The binder, a nanobody, covered a surface of the dipteran protein CSON005956 built from β-strands and their adjoining loops, where exposed hydrophobic side chains lay among polar and charged ones.

Target sequence: MTLARNVTALSGKSAYLSCRVINLGNKTVSFVRHRDLHILTVGTYTYTSDQRFTATYHRDINEWTLQIKWAQKRDAGAYECQISTQPVKSFSIDLNIVGKLHIKQKKISSSNFYLVEY

Starting nanobody: QVQLVETGGGSVQAGDSLTLSCAASERISSLSAMGWYRQVPGKEREPVAALNINTGKTNYADSVEGRFTISRDNAKNTMYLRMSSLKPEDTAVYYCAALLLTSSGKVYKYWGQGTQVTVSS

Predicted structure:
Amino acid sequence: MTLARNVTALSGKSAYLSCRVINLGNKTVSFVRHRDLHILTVGTYTYTSDQRFTATYHRDINEWTLQIKWAQKRDAGAYECQISTQPVKSFSIDLNIVGKLHIKQKKISSSNFYLVEY
Amino acid sequence: QVQLVETGGGSVQAGDSLTLSCAASERISSLSAMGWYRQVPGKEREPVAALNINTGKTNYADSVEGRFTISRDNAKNTMYLRMSSLKPEDTAVYYCAALLLTSSGKVYKYWGQGTQVTVSS
Repeated sequence: MTLARNVTALSGKSAYLSCRVINLGNKTVSFVRHRDLHILTVGTYTYTSDQRFTATYHRDINEWTLQIKWAQKRDAGAYECQISTQPVKSFSIDLNIVGKLHIKQKKISSSNFYLVEY
Repeated sequence: QVQLVETGGGSVQAGDSLTLSCAASERISSLSAMGWYRQVPGKEREPVAALNINTGKTNYADSVEGRFTISRDNAKNTMYLRMSSLKPEDTAVYYCAALLLTSSGKVYKYWGQGTQVTVSS
């Protein structure tokens, strides 16, 4: 069973996409950008030439986090953390990128400062 | 090694439909993702459609959203791109692509040879 997440980040700021993986063993977590099947990270190594992408592992909570520095509108879309099981297991994360005005409007409407982001 | 072979390309008129096929040498169910790209001479290869094999999630380029549909048939071990309402700007060589994530954690991307699609006004 695959869980999908939605993450919202401000344009120009870092976006954080997380995938919690329990009982990983010796398997590898890779982050892939779905729209073009571009391999971003393999384990903690940045596989892509785009240096804005880094992946870290948070051992205490079994969480793999992809950071996208200076996220832009073109970075919006689906990302997948893929686990090297047989067959492969995937978890999808939808990234939304918003401008500062959008965040301001949302804070006013909901009486909150903005939606939770990662 | 995964081999991918595209078929179904050809010449059509604007507004016509065309379906591309991509046969894979490995079981599609063992891949992590598949997709379609296209390339116009002198330009970079661009993504058109993607399919996550595990979840079935699809993604489309803005220029083809609502007109193109990616699908698969596991029994025939074939991925498809159904293209409708074709426009002259859809003229390109179309490539099938696949991702393989091995049990050892290695990630490979494979490409087909390409098939020409030409749309006349």

The site included the target's hydrophobic Val32, Leu37, Ile39 and Val88, a loop bearing His34, Arg35 and Asp36, and the polar strand residues Glu80, Gln82, Ser90, Ser92 and Asp94. All structures and binding effects described here were computed, not measured. Numbering is sequential along each chain, without an antibody scheme. Each variant was made from, and compared with, the best design so far, called the template.

## Variant 1: L101V

The binder's Leu101, in CDR3, packed against the target's Gln82, Ile83, Ser84 and Val88. Shortening it to valine was predicted to impair binding severely. No reliable complex was obtained, perhaps because valine gave up reach without offering another interaction in return.

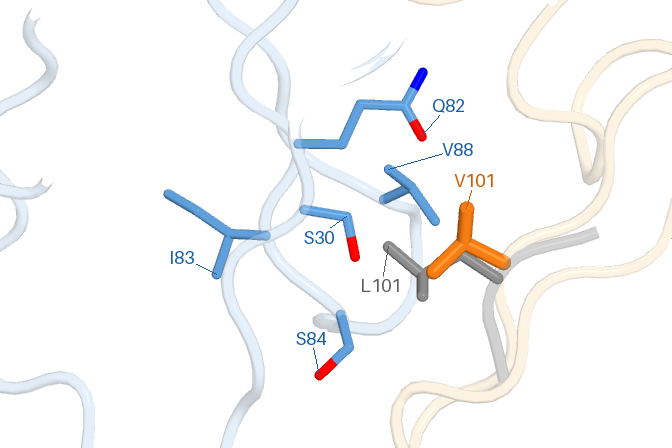
L101V near the target's Gln82, Ile83, Ser84 and Val88, with the old side chain gray, the new one orange and target residues blue. Throughout, dashed lines are the polar contacts of just the one model drawn; the text counts only contacts that most of the models share.

## Variant 2: A33F

Ala33, in the binder's CDR1, rested on the target's Leu37. With phenylalanine there, the modelled interface deteriorated. The nanobody could not be placed with confidence, suggesting too little room for an aromatic ring.

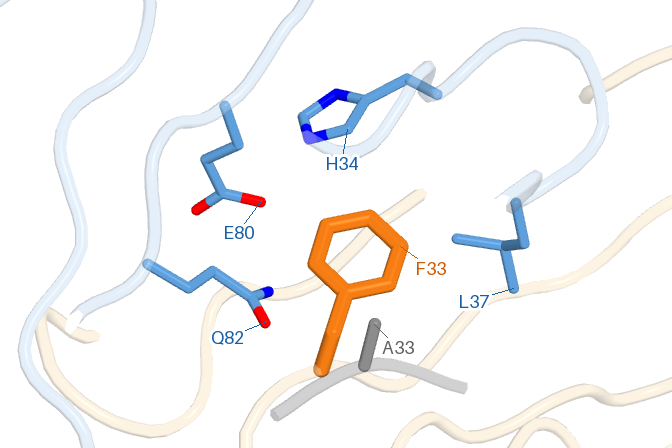
A33F with the target's His34, Leu37, Glu80 and Gln82.

## Variant 3: S103G

The binder's CDR3 residue Ser103 only grazed the target's Lys27, Ser84 and Gln86. Glycine was predicted to be deleterious, and the binding mode became uncertain. Such faint contacts hardly explained this, although glycine may have made the loop too flexible.

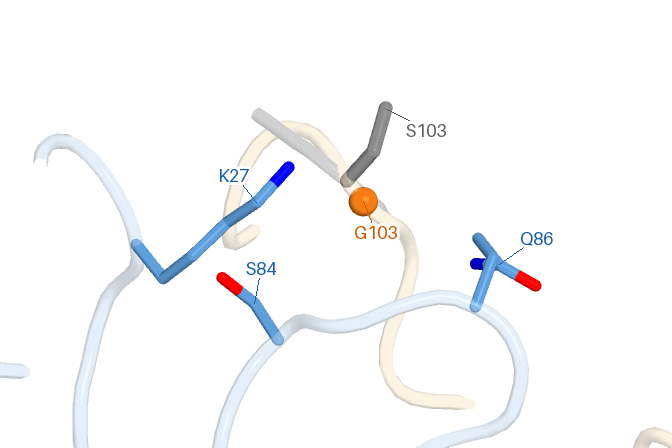
S103G beside the target's Lys27, Ser84 and Gln86.

## Variant 4: A33G

This substitution removed the methyl group with which the binder's Ala33 touched the target's Leu37. It was predicted to improve binding, and the variant became the template. Gly33 scarcely met Leu37, but the binder's Val107 gained packing against the target's Val42. Removing bulk may have let the nanobody settle more closely.

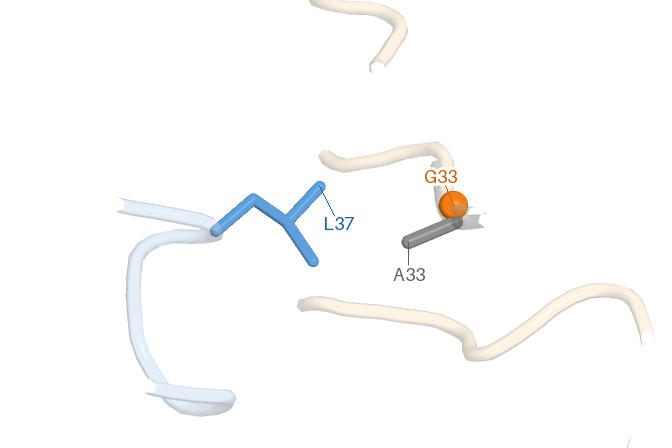
A33G next to the target's Leu37.

## Variant 5: K109L

Lys109, in the binder's CDR3, hydrogen-bonded to the backbone of the target's Asp36 and Leu37. The modelled interface deteriorated sharply when leucine replaced it. No dependable arrangement emerged. A lysine amino group can donate hydrogen bonds to backbone carbonyls, whereas a leucine side chain cannot, so an anchor was probably lost.

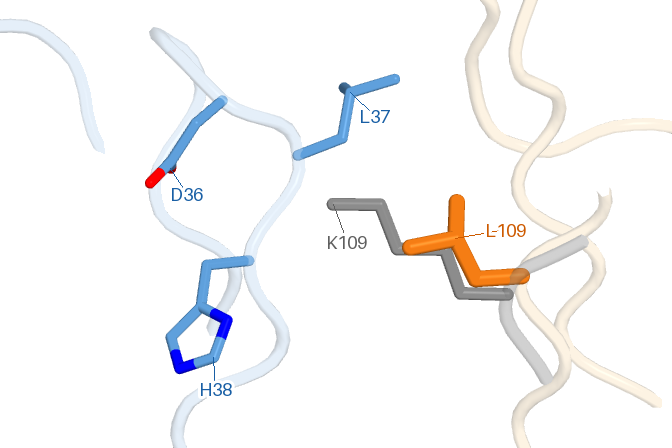
K109L with the target's Asp36, Leu37 and His38.

## Variant 6: N52M

In CDR2, the binder's Asn52 hydrogen-bonded to the target's Glu80 and Ser90 and also packed on Glu80. Methionine was predicted to improve binding greatly, making A33G+N52M the template.

Met52 lay against the target's His34, Leu37 and Glu80. Its long, flexible, nonpolar side chain apparently filled this space well enough to outweigh the lost hydrogen bonds, which can be worth little when water competes for them. The gain came even though the binder's Ser32 lost packing on the target's Val88, and its Ala50 and Lys57 lost, respectively, packing and a backbone hydrogen bond with the target's His34.

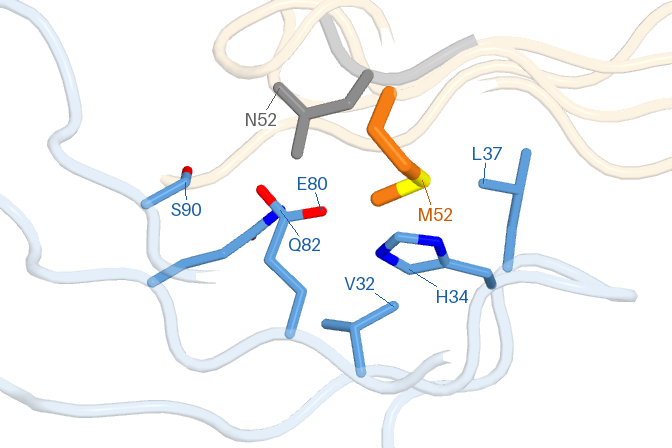
N52M among the target's Val32, His34, Leu37, Glu80, Gln82 and Ser90.

## Variant 7: S32D

The binder's Ser32, in CDR1, formed a hydrogen bond with the target's Gln82. Aspartate was predicted to be strongly deleterious. It barely reached the target's Gln82 and Val88, and the binder's Val107 came away from the target's Val42. A charge left without a good partner was probably costly to remove from water.

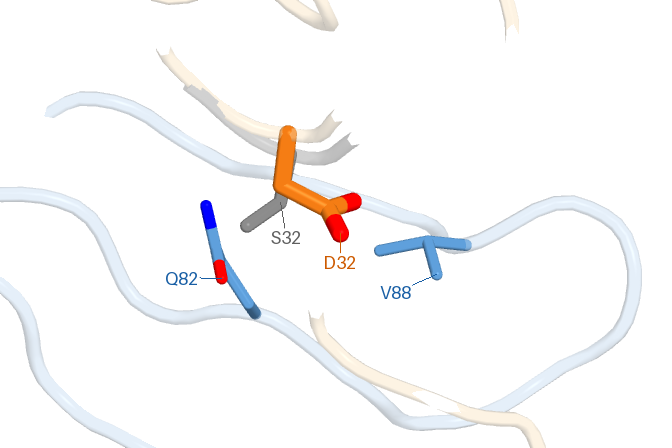
S32D near the target's Gln82 and Val88.

## Variant 8: L101T

Threonine replaced the binder's Leu101, which lay against the target's Gln82, Ile83, Ser84 and Val88. The substitution was predicted to be neutral, so the template stayed. Thr101 kept the packing on Ser84 and Val88 and hydrogen-bonded to Gln82. Threonine is about the size of valine, so its hydroxyl plausibly compensated for the shorter reach, though valine had been tried on an earlier template.

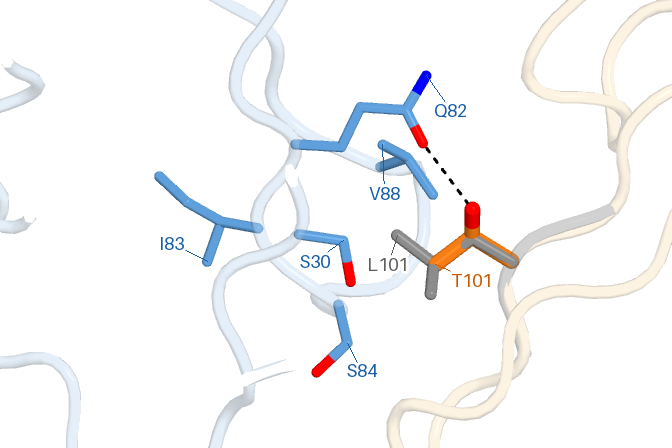
L101T with the target's Ser30, Gln82, Ile83, Ser84 and Val88.

## Variant 9: N54Q

Asn54, in the binder's CDR2, packed on the target's Val88 and hydrogen-bonded to its Ser90. Lengthening it to glutamine left the modelled interface about as good as before. Gln54 retained the Val88 contact but not the hydrogen bond, and the binder's Lys109 stopped packing on the target's Leu37. Neither lost interaction appeared essential.

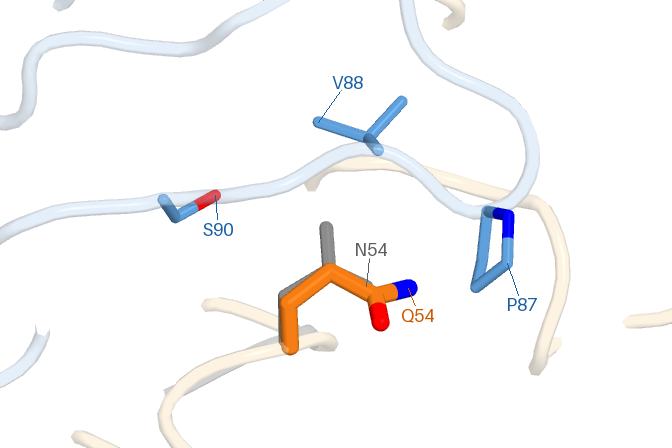
N54Q beside the target's Pro87, Val88 and Ser90.

## Variant 10: A50D

The binder's Ala50, in CDR2, touched the target's Leu37. Aspartate had no clear effect on predicted binding. It stayed against Leu37 and hydrogen-bonded to the target's His34, while the binder's Lys57 lost its packing on that histidine. Finding a polar partner may have offset the cost of introducing a charge.

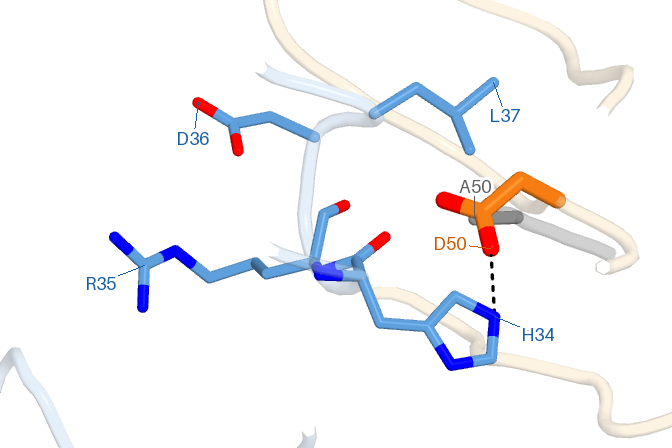
A50D with the target's His34, Arg35, Asp36 and Leu37.

## Variant 11: S103L

In the current template, the binder's Ser103 packed on the target's Gln86. Leucine was predicted to be neutral. It covered the target's Thr85 as well as Gln86. The binder's Ser32 gained a backbone hydrogen bond with the target's Gln82 and packing on Val88, and its Asn54 met the target's Lys89, while its Lys109 lost packing on Leu37. More contacts did not amount to a better design.

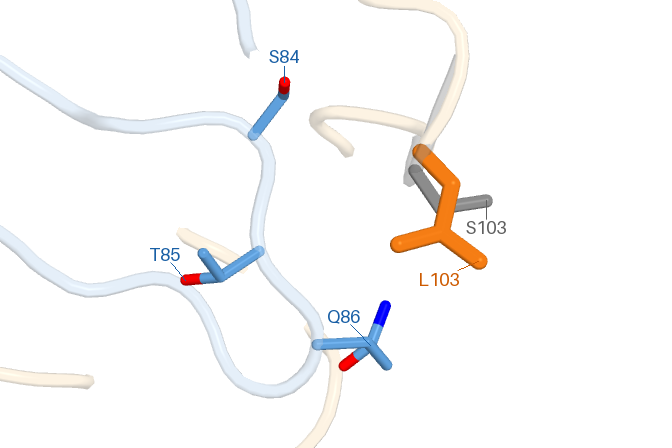
S103L near the target's Ser84, Thr85 and Gln86.

## Variant 12: G35I

Gly35, in the binder's CDR1, hardly touched the target's Leu37. With isoleucine, predicted binding was essentially unchanged. Ile35 packed on the target's Asp36 and Leu37. The binder's Leu99 also gained contact with Leu37, but its Ala50 and Lys109 lost their packing there, so the added bulk seemed merely to redistribute contacts.

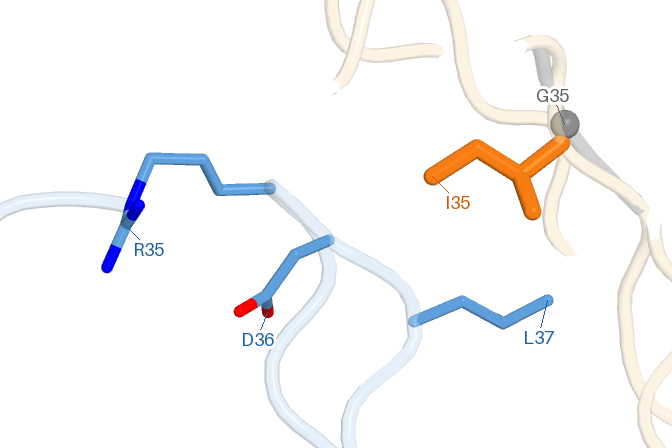
G35I with the target's Arg35, Asp36 and Leu37.

## Variant 13: S103V

Valine replaced the binder's Ser103, which rested on the target's Gln86. The modelled interface neither improved nor deteriorated appreciably. Val103 kept that contact, and the surrounding shifts resembled those with leucine, except that the binder's Thr55 also left the target's Ser90. The position seemed tolerant of different side chains, provided it had one.

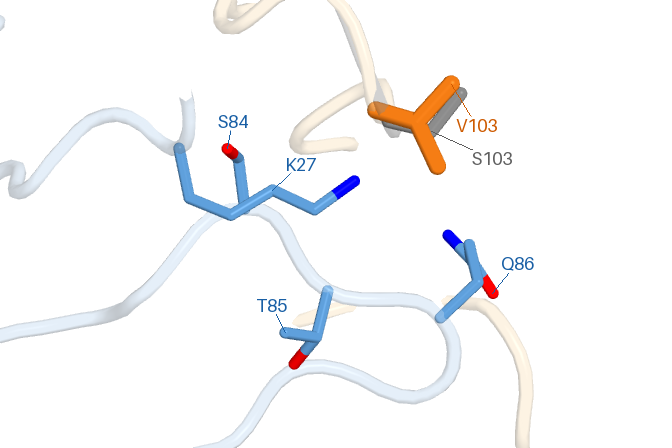
S103V beside the target's Lys27, Ser84, Thr85 and Gln86.

## Variant 14: G35L

Leucine was placed at the binder's Gly35, which only brushed the target's Leu37. This was predicted to impair binding severely. Like isoleucine, it packed on the target's Asp36 and Leu37 and displaced the binder's Ala50 from Leu37. However, the binder's framework Tyr37 also lost packing on Asp36, and its Thr55 left the target's Ser90. Leucine branches farther from the backbone than isoleucine, so shape rather than size may have disturbed the fit.

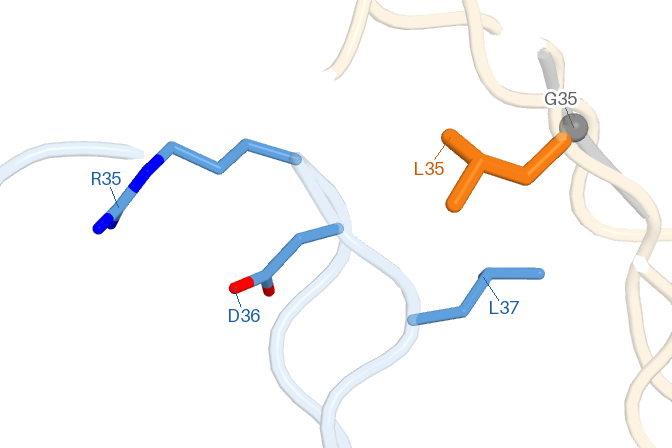
G35L with the target's Arg35, Asp36 and Leu37.

## Variant 15: G33E

The binder's Gly33 made only slight contact with the target's Leu37. Glutamate was predicted to be highly deleterious. No trustworthy complex resulted. Taken with phenylalanine and alanine, this suggested a cramped position, with charge beside a hydrophobic residue perhaps adding to the penalty.

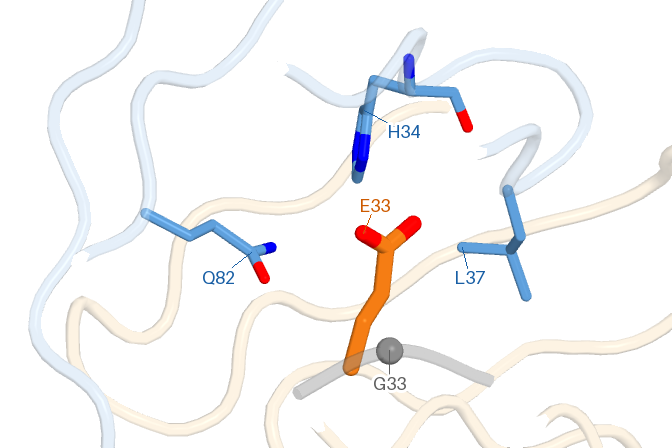
G33E near the target's His34, Leu37 and Gln82.

## Variant 16: K57A

Lys57, in the binder's CDR2, packed on the target's His34 and Ser92 and formed a salt bridge with its Asp94. Truncation to alanine was predicted to be neutral. Ala57 barely reached His34, and the binder's Thr55 and Lys109 lost packing on the target's Ser90 and Leu37, respectively. The salt bridge may have been too exposed to water to contribute much.

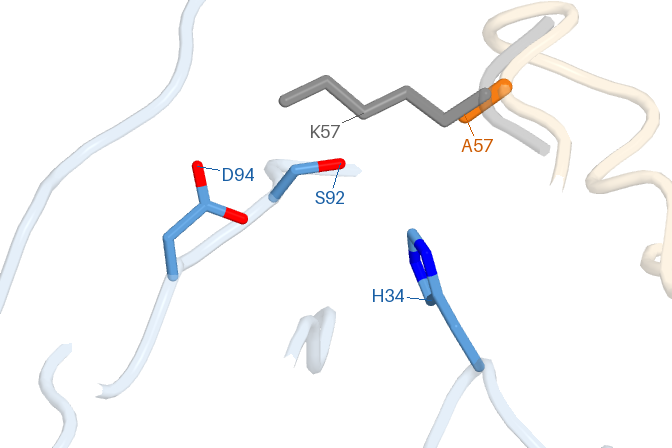
K57A with the target's His34, Ser92 and Asp94.

## The resulting design

The best design was A33G+N52M, with a confidently modelled interface and predicted binding far better than that of the starting nanobody.

Final sequence: QVQLVETGGGSVQAGDSLTLSCAASERISSLSGMGWYRQVPGKEREPVAALMINTGKTNYADSVEGRFTISRDNAKNTMYLRMSSLKPEDTAVYYCAALLLTSSGKVYKYWGQGTQVTVSS

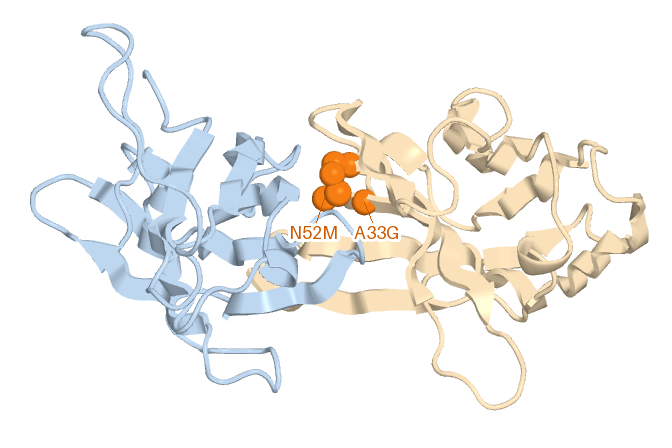
The final complex, with the target pale blue, the binder pale orange and side chains differing from the start shown as orange spheres.

The predictions favored a binder with a flexible hydrophobic side chain at position 52, against the target's His34, Leu37 and Glu80, and glycine at position 33. They favored keeping the small hydroxyl of the binder's Ser32 at the target's Gln82, and a hydrogen-bond donor, Lys109, at the backbone of the target's Asp36 and Leu37. Binder position 101 was served by either leucine's reach or threonine's hydrogen bond. The binder's Leu99 and Val107 covered the target's hydrophobic Val32, Ile39 and Val42, but were never varied.

Binder positions 50, 54, 57 and 103 accepted some substitutions without predicted gain. The models disfavored bulk at 33, acidic residues at 32 or 33, leucine at 35 or 109, valine at 101 and glycine at 103.